# Designing a minibinder against the copper chaperone PCu(A)C

A lone histidine, set in a strand among methionines, is the most distinctive residue of this site on PCu(A)C, a copper chaperone from Microbulbifer. Beside the strands runs a proline-rich loop.

The target sequence: MKKPALSEWILLVSALLFVAKAHAVNPDLRVDGYARETPPGAPMSAAYLSLHNTGAKDLLLEAVELSGSQDGGADLHTTERSEGVSRMRPLKQVAIAAGQQLQMAPGGIHLMIHGLRLRAGELLPLRLVFNDGSSLEVQVPVVGQGTAEKEHHHHHG

The starting 64-residue binder: SEEERRETYGQMYILYMKALEQLKNNEPPTAFNELEKLPFTPEQRKDYEEFKAYYEEEARKKRQ

Here is the predicted structure of the unmutated complex.
Amino acid sequence: MKKPALSEWILLVSALLFVAKAHAVNPDLRVDGYARETPPGAPMSAAYLSLHNTGAKDLLLEAVELSGSQDGGADLHTTERSEGVSRMRPLKQVAIAAGQQLQMAPGGIHLMIHGLRLRAGELLPLRLVFNDGSSLEVQVPVVGQGTAEKEHHHHHG
Amino acid sequence: SEEERRETYGQMYILYMKALEQLKNNEPPTAFNELEKLPFTPEQRKDYEEFKAYYEEEARKKRQ
């Protein structure tokens, strides 16, 4: 007796795996921020996110990906100042505790965007990847070199 | 070495941002004193010349 049950079981398992990956839990996280345009002759640019964890569980940001196209990447860094010299130090992950807000800033935690030149007026699509396997996509504006930073409010369309 | 090259690129970015901040604030561009001391590779030297040209143009625009 040929059993459609075997092929149905394989399809069910495949569909279950596919559904599980398609239903990755989005963290209860509000994200805002901006990136700076890449200056001519610069090997990279910086991006600064504000992440507010409104959930009940701590989150570990493990990776950031450029989700728009292709080559290039984003890496977490911090800035250390020692004896008047500033240096960037890579971070493998950043914690955002339940109920807390993480504010990236120049001189602090930031993203280095490399392998892609950023132009003012564009949107930079990012995928934030967390240790629990969830992810969150965001788009941040790219700002120019002379833009005032007093209150960078963007108008939603 | 690869590590030295990477460190130099990191320092270039930091000092570029310092130079542009100095321009924004109408301060002397002392960041270039530090930039000139970096151990550039030929490729990095070329990148730095491009930034210098950019800075000079931005400074000219600001003077109107």

All structures and binding effects described here are computed, and none has been measured.

Binder helix 1 makes most of the initial contacts. Its Tyr13 lies against target Met44, Ser45, Ala46, Met88 and Met112, while its Glu7, Gln11 and Ile14 engage the target strand from Ser86 to Met88. Helix 3 meets the target loop at Pro39, Pro40 and Gly41. Each variant is built on the best binder so far, called the parent.

## 1. Ile14→Glu + Phe51→Met

Should Ile14→Glu + Phe51→Met be made, recognition of the target is predicted to deteriorate sharply. In the parent, Ile14 rests on target Ser86, Arg87 and Met88, and Phe51 on target Pro39. The variant has no reliable bound pose. Burying a carboxylate or losing the ring against proline could each be responsible.

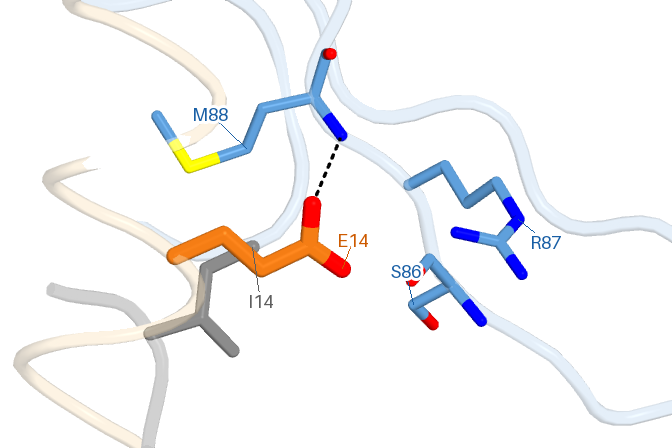
Ile14→Glu beside target Ser86, Arg87 and Met88, with the old side chain gray, the new one orange and target residues blue. These views use one predicted model apiece and draw its polar contacts as dashes; a bond that most other predictions lack is treated as absent in the text.

## 2. Ile14→Tyr + Tyr54→Phe

As a variant of the parent, Ile14→Tyr + Tyr54→Phe is a weaker predicted binder. Tyr14 keeps target Ser86 but gives up Arg87 and Met88, perhaps because a flat ring fits the strand poorly. On helix 3, Phe54 keeps target Pro40 but loses Gln145. The two effects cannot be separated here.

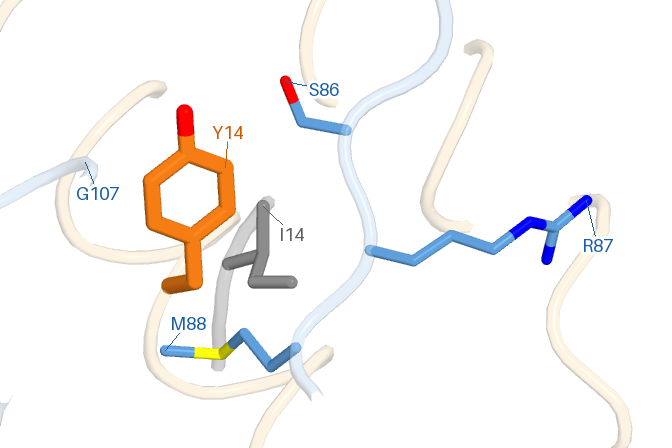
Ile14→Tyr with target Ser86, Arg87, Met88 and Gly107.

## 3. Asp47→Thr

What Asp47→Thr does to modelled binding is weaken it. Either side chain touches target Gly41 from helix 3, so the local contact explains little. Farther along the helix, binder Tyr54 loses target Gln145, though that need not be the cause.

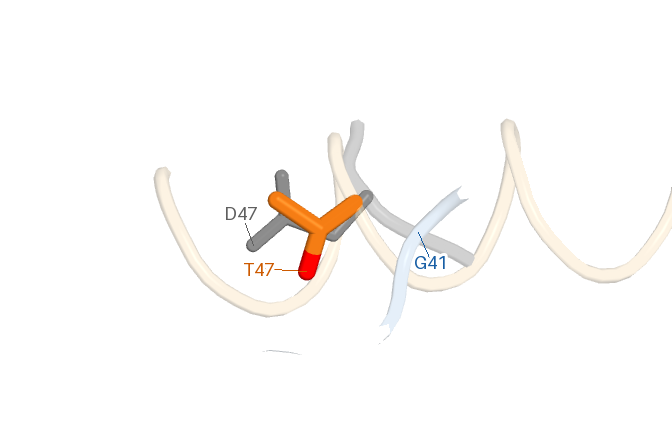
Asp47→Thr next to target Gly41.

## 4. Asp47→His + Phe51→Val

The verdict on Asp47→His + Phe51→Val is greatly reduced predicted binding. Both parent residues face the target loop, Asp47 at Gly41 and Phe51 at Pro39, and the variant cannot be placed with confidence. Enlarging one side chain while shrinking the other may spoil the fit of helix 3.

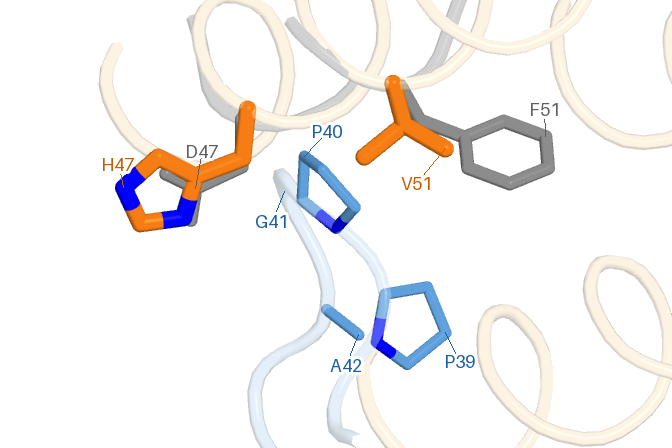
Asp47→His + Phe51→Val, overlaid on the parent's pose, with target Pro39, Pro40, Gly41 and Ala42.

## 5. Ile14→Gln

Should Ile14→Gln be made, recognition is expected to fall steeply. Isoleucine covers target Ser86, Arg87 and Met88, whereas glutamine yields no convincing complex. Together with the glutamate and tyrosine variants, this single mutation suggests that the strand needs a compact hydrophobic partner.

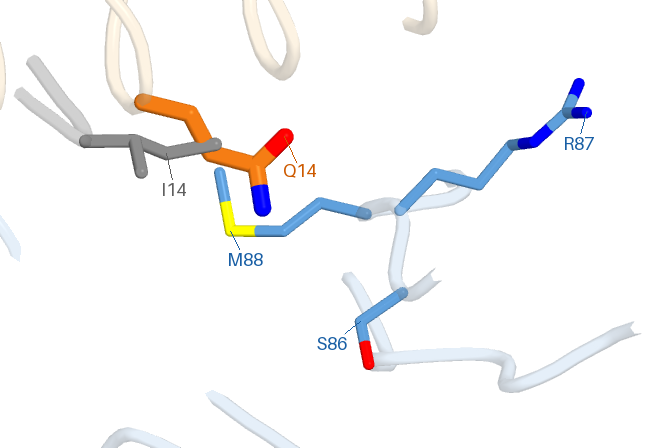
Ile14→Gln with target Ser86, Arg87 and Met88.

## 6. Glu58→Met

Set against the parent, Glu58→Met is a stronger predicted binder. Neither residue at this helix 3 position holds a steady target contact, and binder Tyr54 loses target Gln145, so the contacts do not explain the gain. An effect on the binder's own packing is possible. Met58 is carried forward.

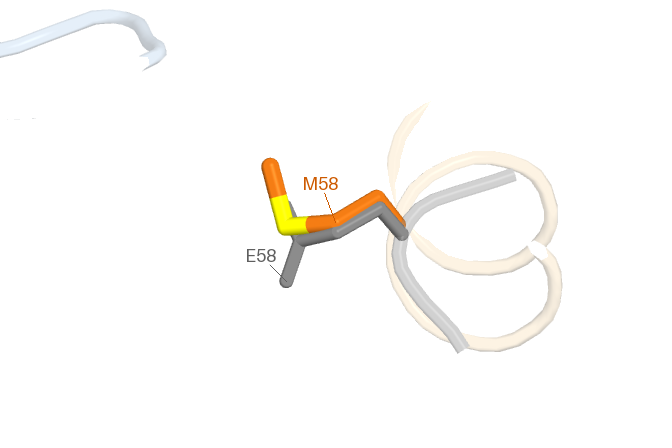
Glu58→Met, with no target residue near enough to draw.

## 7. Glu50→Arg

What Glu50→Arg does to computed binding is weaken it severely. From helix 3, Glu50 lies against target Pro40 and Gly41, which arginine only grazes. Neither partner is charged, so the longer, oppositely charged side chain may act by unsettling the helix or its approach to the loop.

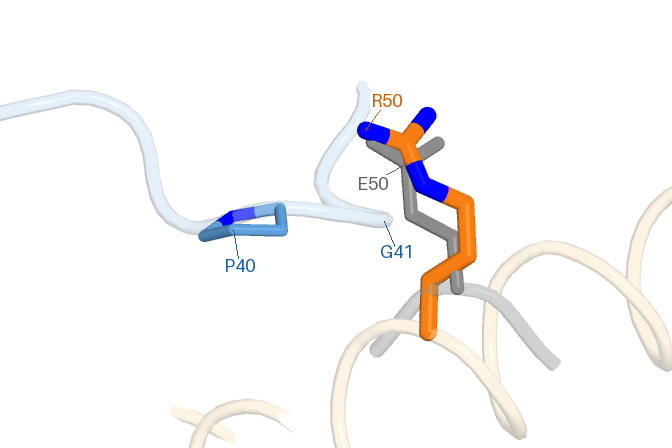
Glu50→Arg beside target Pro40 and Gly41.

## 8. Lys24→Thr

The verdict on Lys24→Thr is essentially unchanged predicted binding. Neither lysine nor threonine consistently reaches the target from this part of helix 1, which probably accounts for the tolerance. The parent keeps Lys24.

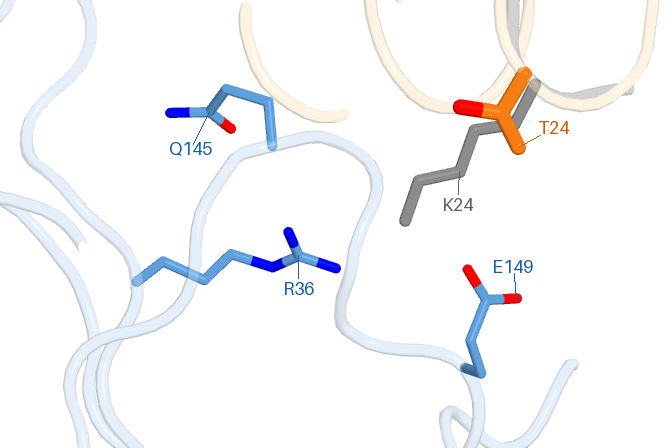
Lys24→Thr with target Arg36, Gln145 and Glu149.

## 9. Tyr54→Ile

Should Tyr54→Ile be made, modelled recognition will deteriorate badly. The parent's tyrosine sits on target Pro40, and with isoleucine no dependable pose emerges. Aromatic faces stack well on proline rings, an interaction that a short, branched side chain probably cannot replace.

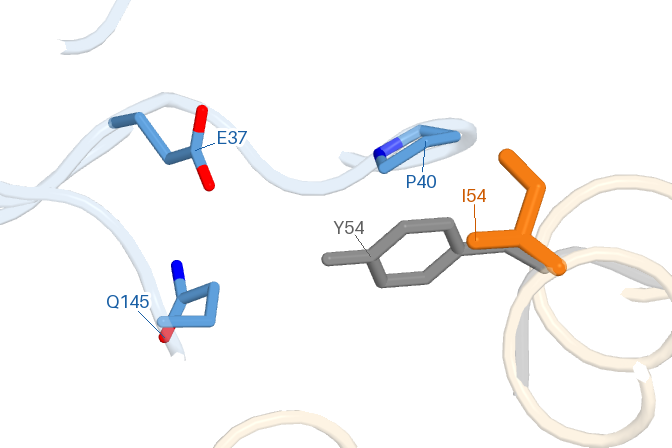
Tyr54→Ile, overlaid on the parent's pose, with target Glu37, Pro40 and Gln145.

## 10. Glu7→Gln + Tyr13→Arg

As a variant of the parent, Glu7→Gln + Tyr13→Arg is a far weaker predicted binder. Glu7 forms a salt bridge with target Arg87. Tyr13 nestles among target Pro39, Met44, Ser45, Ala46 and Met112, hydrogen bonding to the Ala46 backbone. The variant's placement is uncertain. A charge in that largely nonpolar pocket is a likely cost, but removing the salt bridge may also contribute.

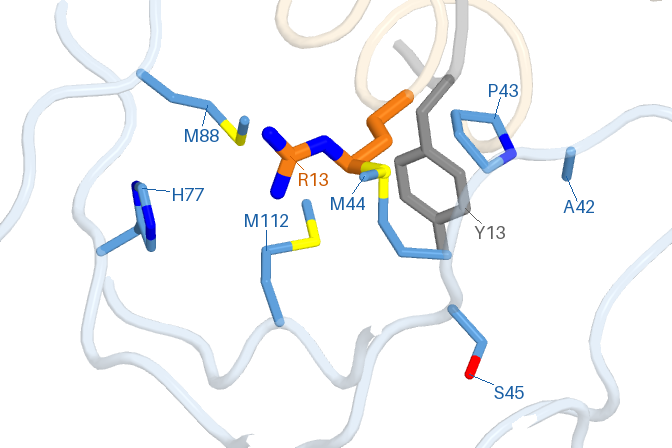
Tyr13→Arg with target residues including Met44, His77, Met88 and Met112.

## 11. Tyr54→Met

What Tyr54→Met does to predicted binding is weaken it greatly. The ring on target Pro40 is gone, and again no trustworthy complex results. Methionine is longer and more flexible than isoleucine, so hydrophobicity seems insufficient even with extra reach.

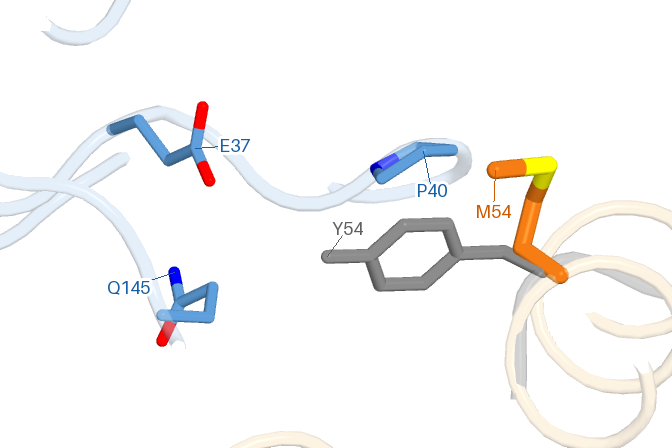
Tyr54→Met, overlaid on the parent's pose, with target Glu37, Pro40 and Gln145.

## 12. Gly10→Tyr + Asp47→Leu

The verdict on Gly10→Tyr + Asp47→Leu is improved predicted binding. On helix 1, Gly10 scarcely reaches target Met44 and Met88. Tyrosine presses against both and against target His77, to which it also hydrogen bonds. Leu47 still touches target Gly41, while binder Glu50 and Phe51 lose their loop contacts.

Filling the space over the methionines is the most plausible source of the gain, although neither mutation is tested alone. Both are carried forward.

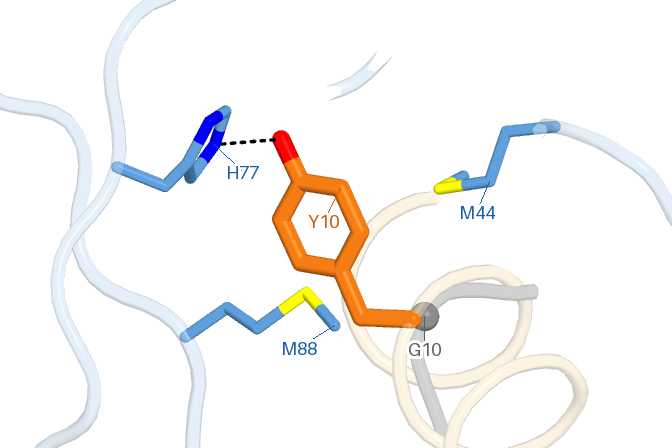
Gly10→Tyr with target Met44, His77 and Met88.

## 13. Glu4→Lys

Should Glu4→Lys be made, recognition is expected to continue much as before. Neither side chain, near the start of helix 1, makes a lasting target contact, so the charge reversal probably goes unfelt. Glu4 stays.

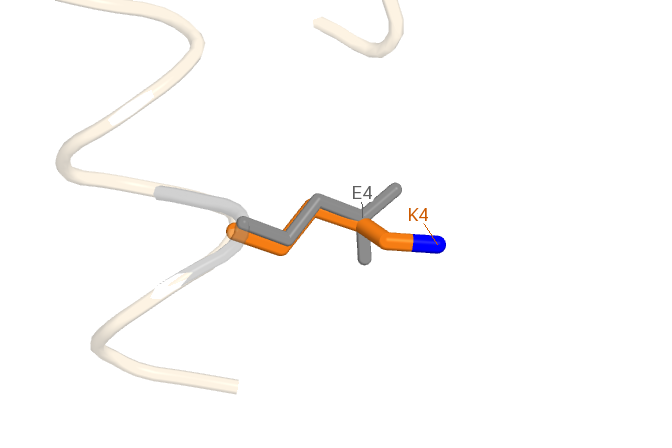
Glu4→Lys, with no target residue close enough to show.

## 14. Tyr9→Trp + Tyr54→Leu

Compared with the parent, Tyr9→Trp + Tyr54→Leu is a much weaker modelled binder. Tyr9 on helix 1 rests on target Pro43, and Tyr54 now spans target Pro39 and Pro40. The variant finds no well-defined pose. Leucine fits the pattern of other nonaromatic replacements at 54, but the bulkier tryptophan may share the blame.

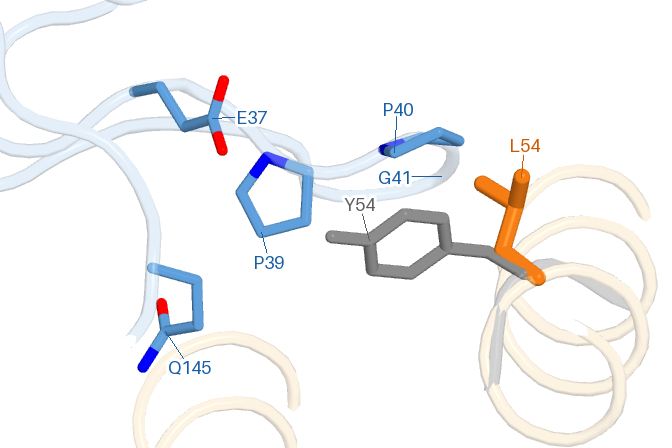
Tyr54→Leu, overlaid on the parent's pose, with target residues including Pro39, Pro40 and Gly41.

## 15. Leu20→Ile + Tyr54→Phe

What Leu20→Ile + Tyr54→Phe does to computed binding is leave it about as it is. On helix 1, Ile20 retains leucine's contact with target Gln145 and adds Pro39. Phe54 covers target Pro39 and Pro40 as tyrosine does, suggesting that the ring matters more than the hydroxyl. That points toward Tyr14 as the liability in variant 2, although the parent differs. Neither mutation is kept.

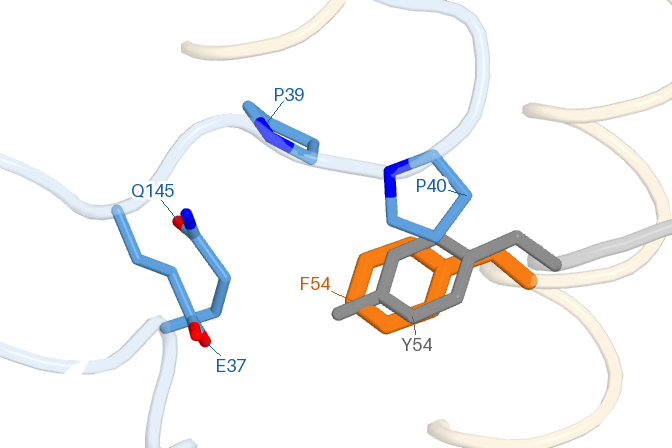
Tyr54→Phe with target Glu37, Pro39, Pro40 and Gln145.

## 16. Tyr54→Asp

The verdict on Tyr54→Asp is sharply reduced predicted binding. A small carboxylate replaces the ring over target Pro39 and Pro40, and the binder cannot be reliably positioned. As before, the missing aromatic surface is the likeliest explanation.

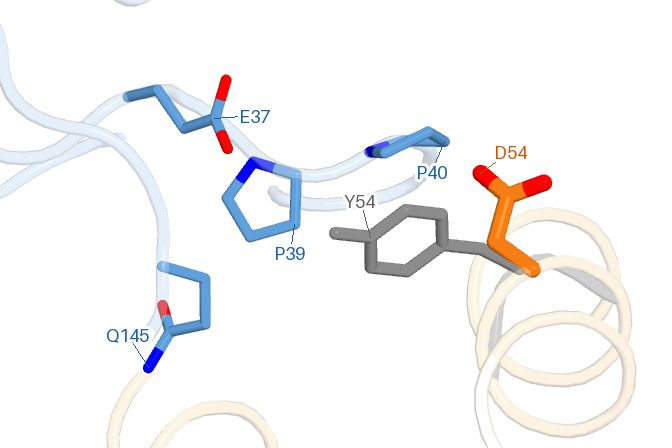
Tyr54→Asp, overlaid on the parent's pose, with target Glu37, Pro39, Pro40 and Gln145.

## The final design and what the target wants

The best design is variant 12, which carries Gly10→Tyr + Asp47→Leu + Glu58→Met and is predicted to bind far better than the starting design.

Its sequence: SEEERRETYYQMYILYMKALEQLKNNEPPTAFNELEKLPFTPEQRKLYEEFKAYYEEMARKKRQ

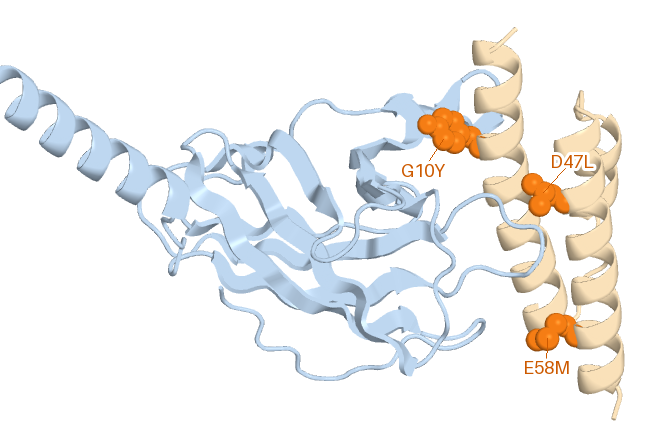
The whole final complex, with the target pale blue, the binder pale orange and side chains that differ from the start as orange spheres.

The predictions favor an interface carried by aromatic and hydrophobic residues on helix 1. Binder Tyr10 and Tyr13 cover the target's methionines and hydrogen bond to its His77 and Ala46 backbone, respectively. A compact, nonpolar Ile14 lies on target Ser86 and Met88. Binder Gln11 and Tyr16 bond to the target backbone at Ser86 and Gly41, while binder Tyr9, Met17 and Leu20 meet target Pro43, Pro39 and Gln145, though none of these five binder positions is varied alone.

On helix 3, the predictions favor tyrosine or phenylalanine at 54, against the target's paired prolines. They also support keeping Leu47, whose own contribution is unknown, and Met58, whose benefit is unexplained. Binder positions 4 and 24 tolerate the changes tried. They argue against nonaromatic residues at 54, polar or bulky ones at 14, threonine at 47, arginine at 50 and, less certainly, replacing the rings at 13 and 51.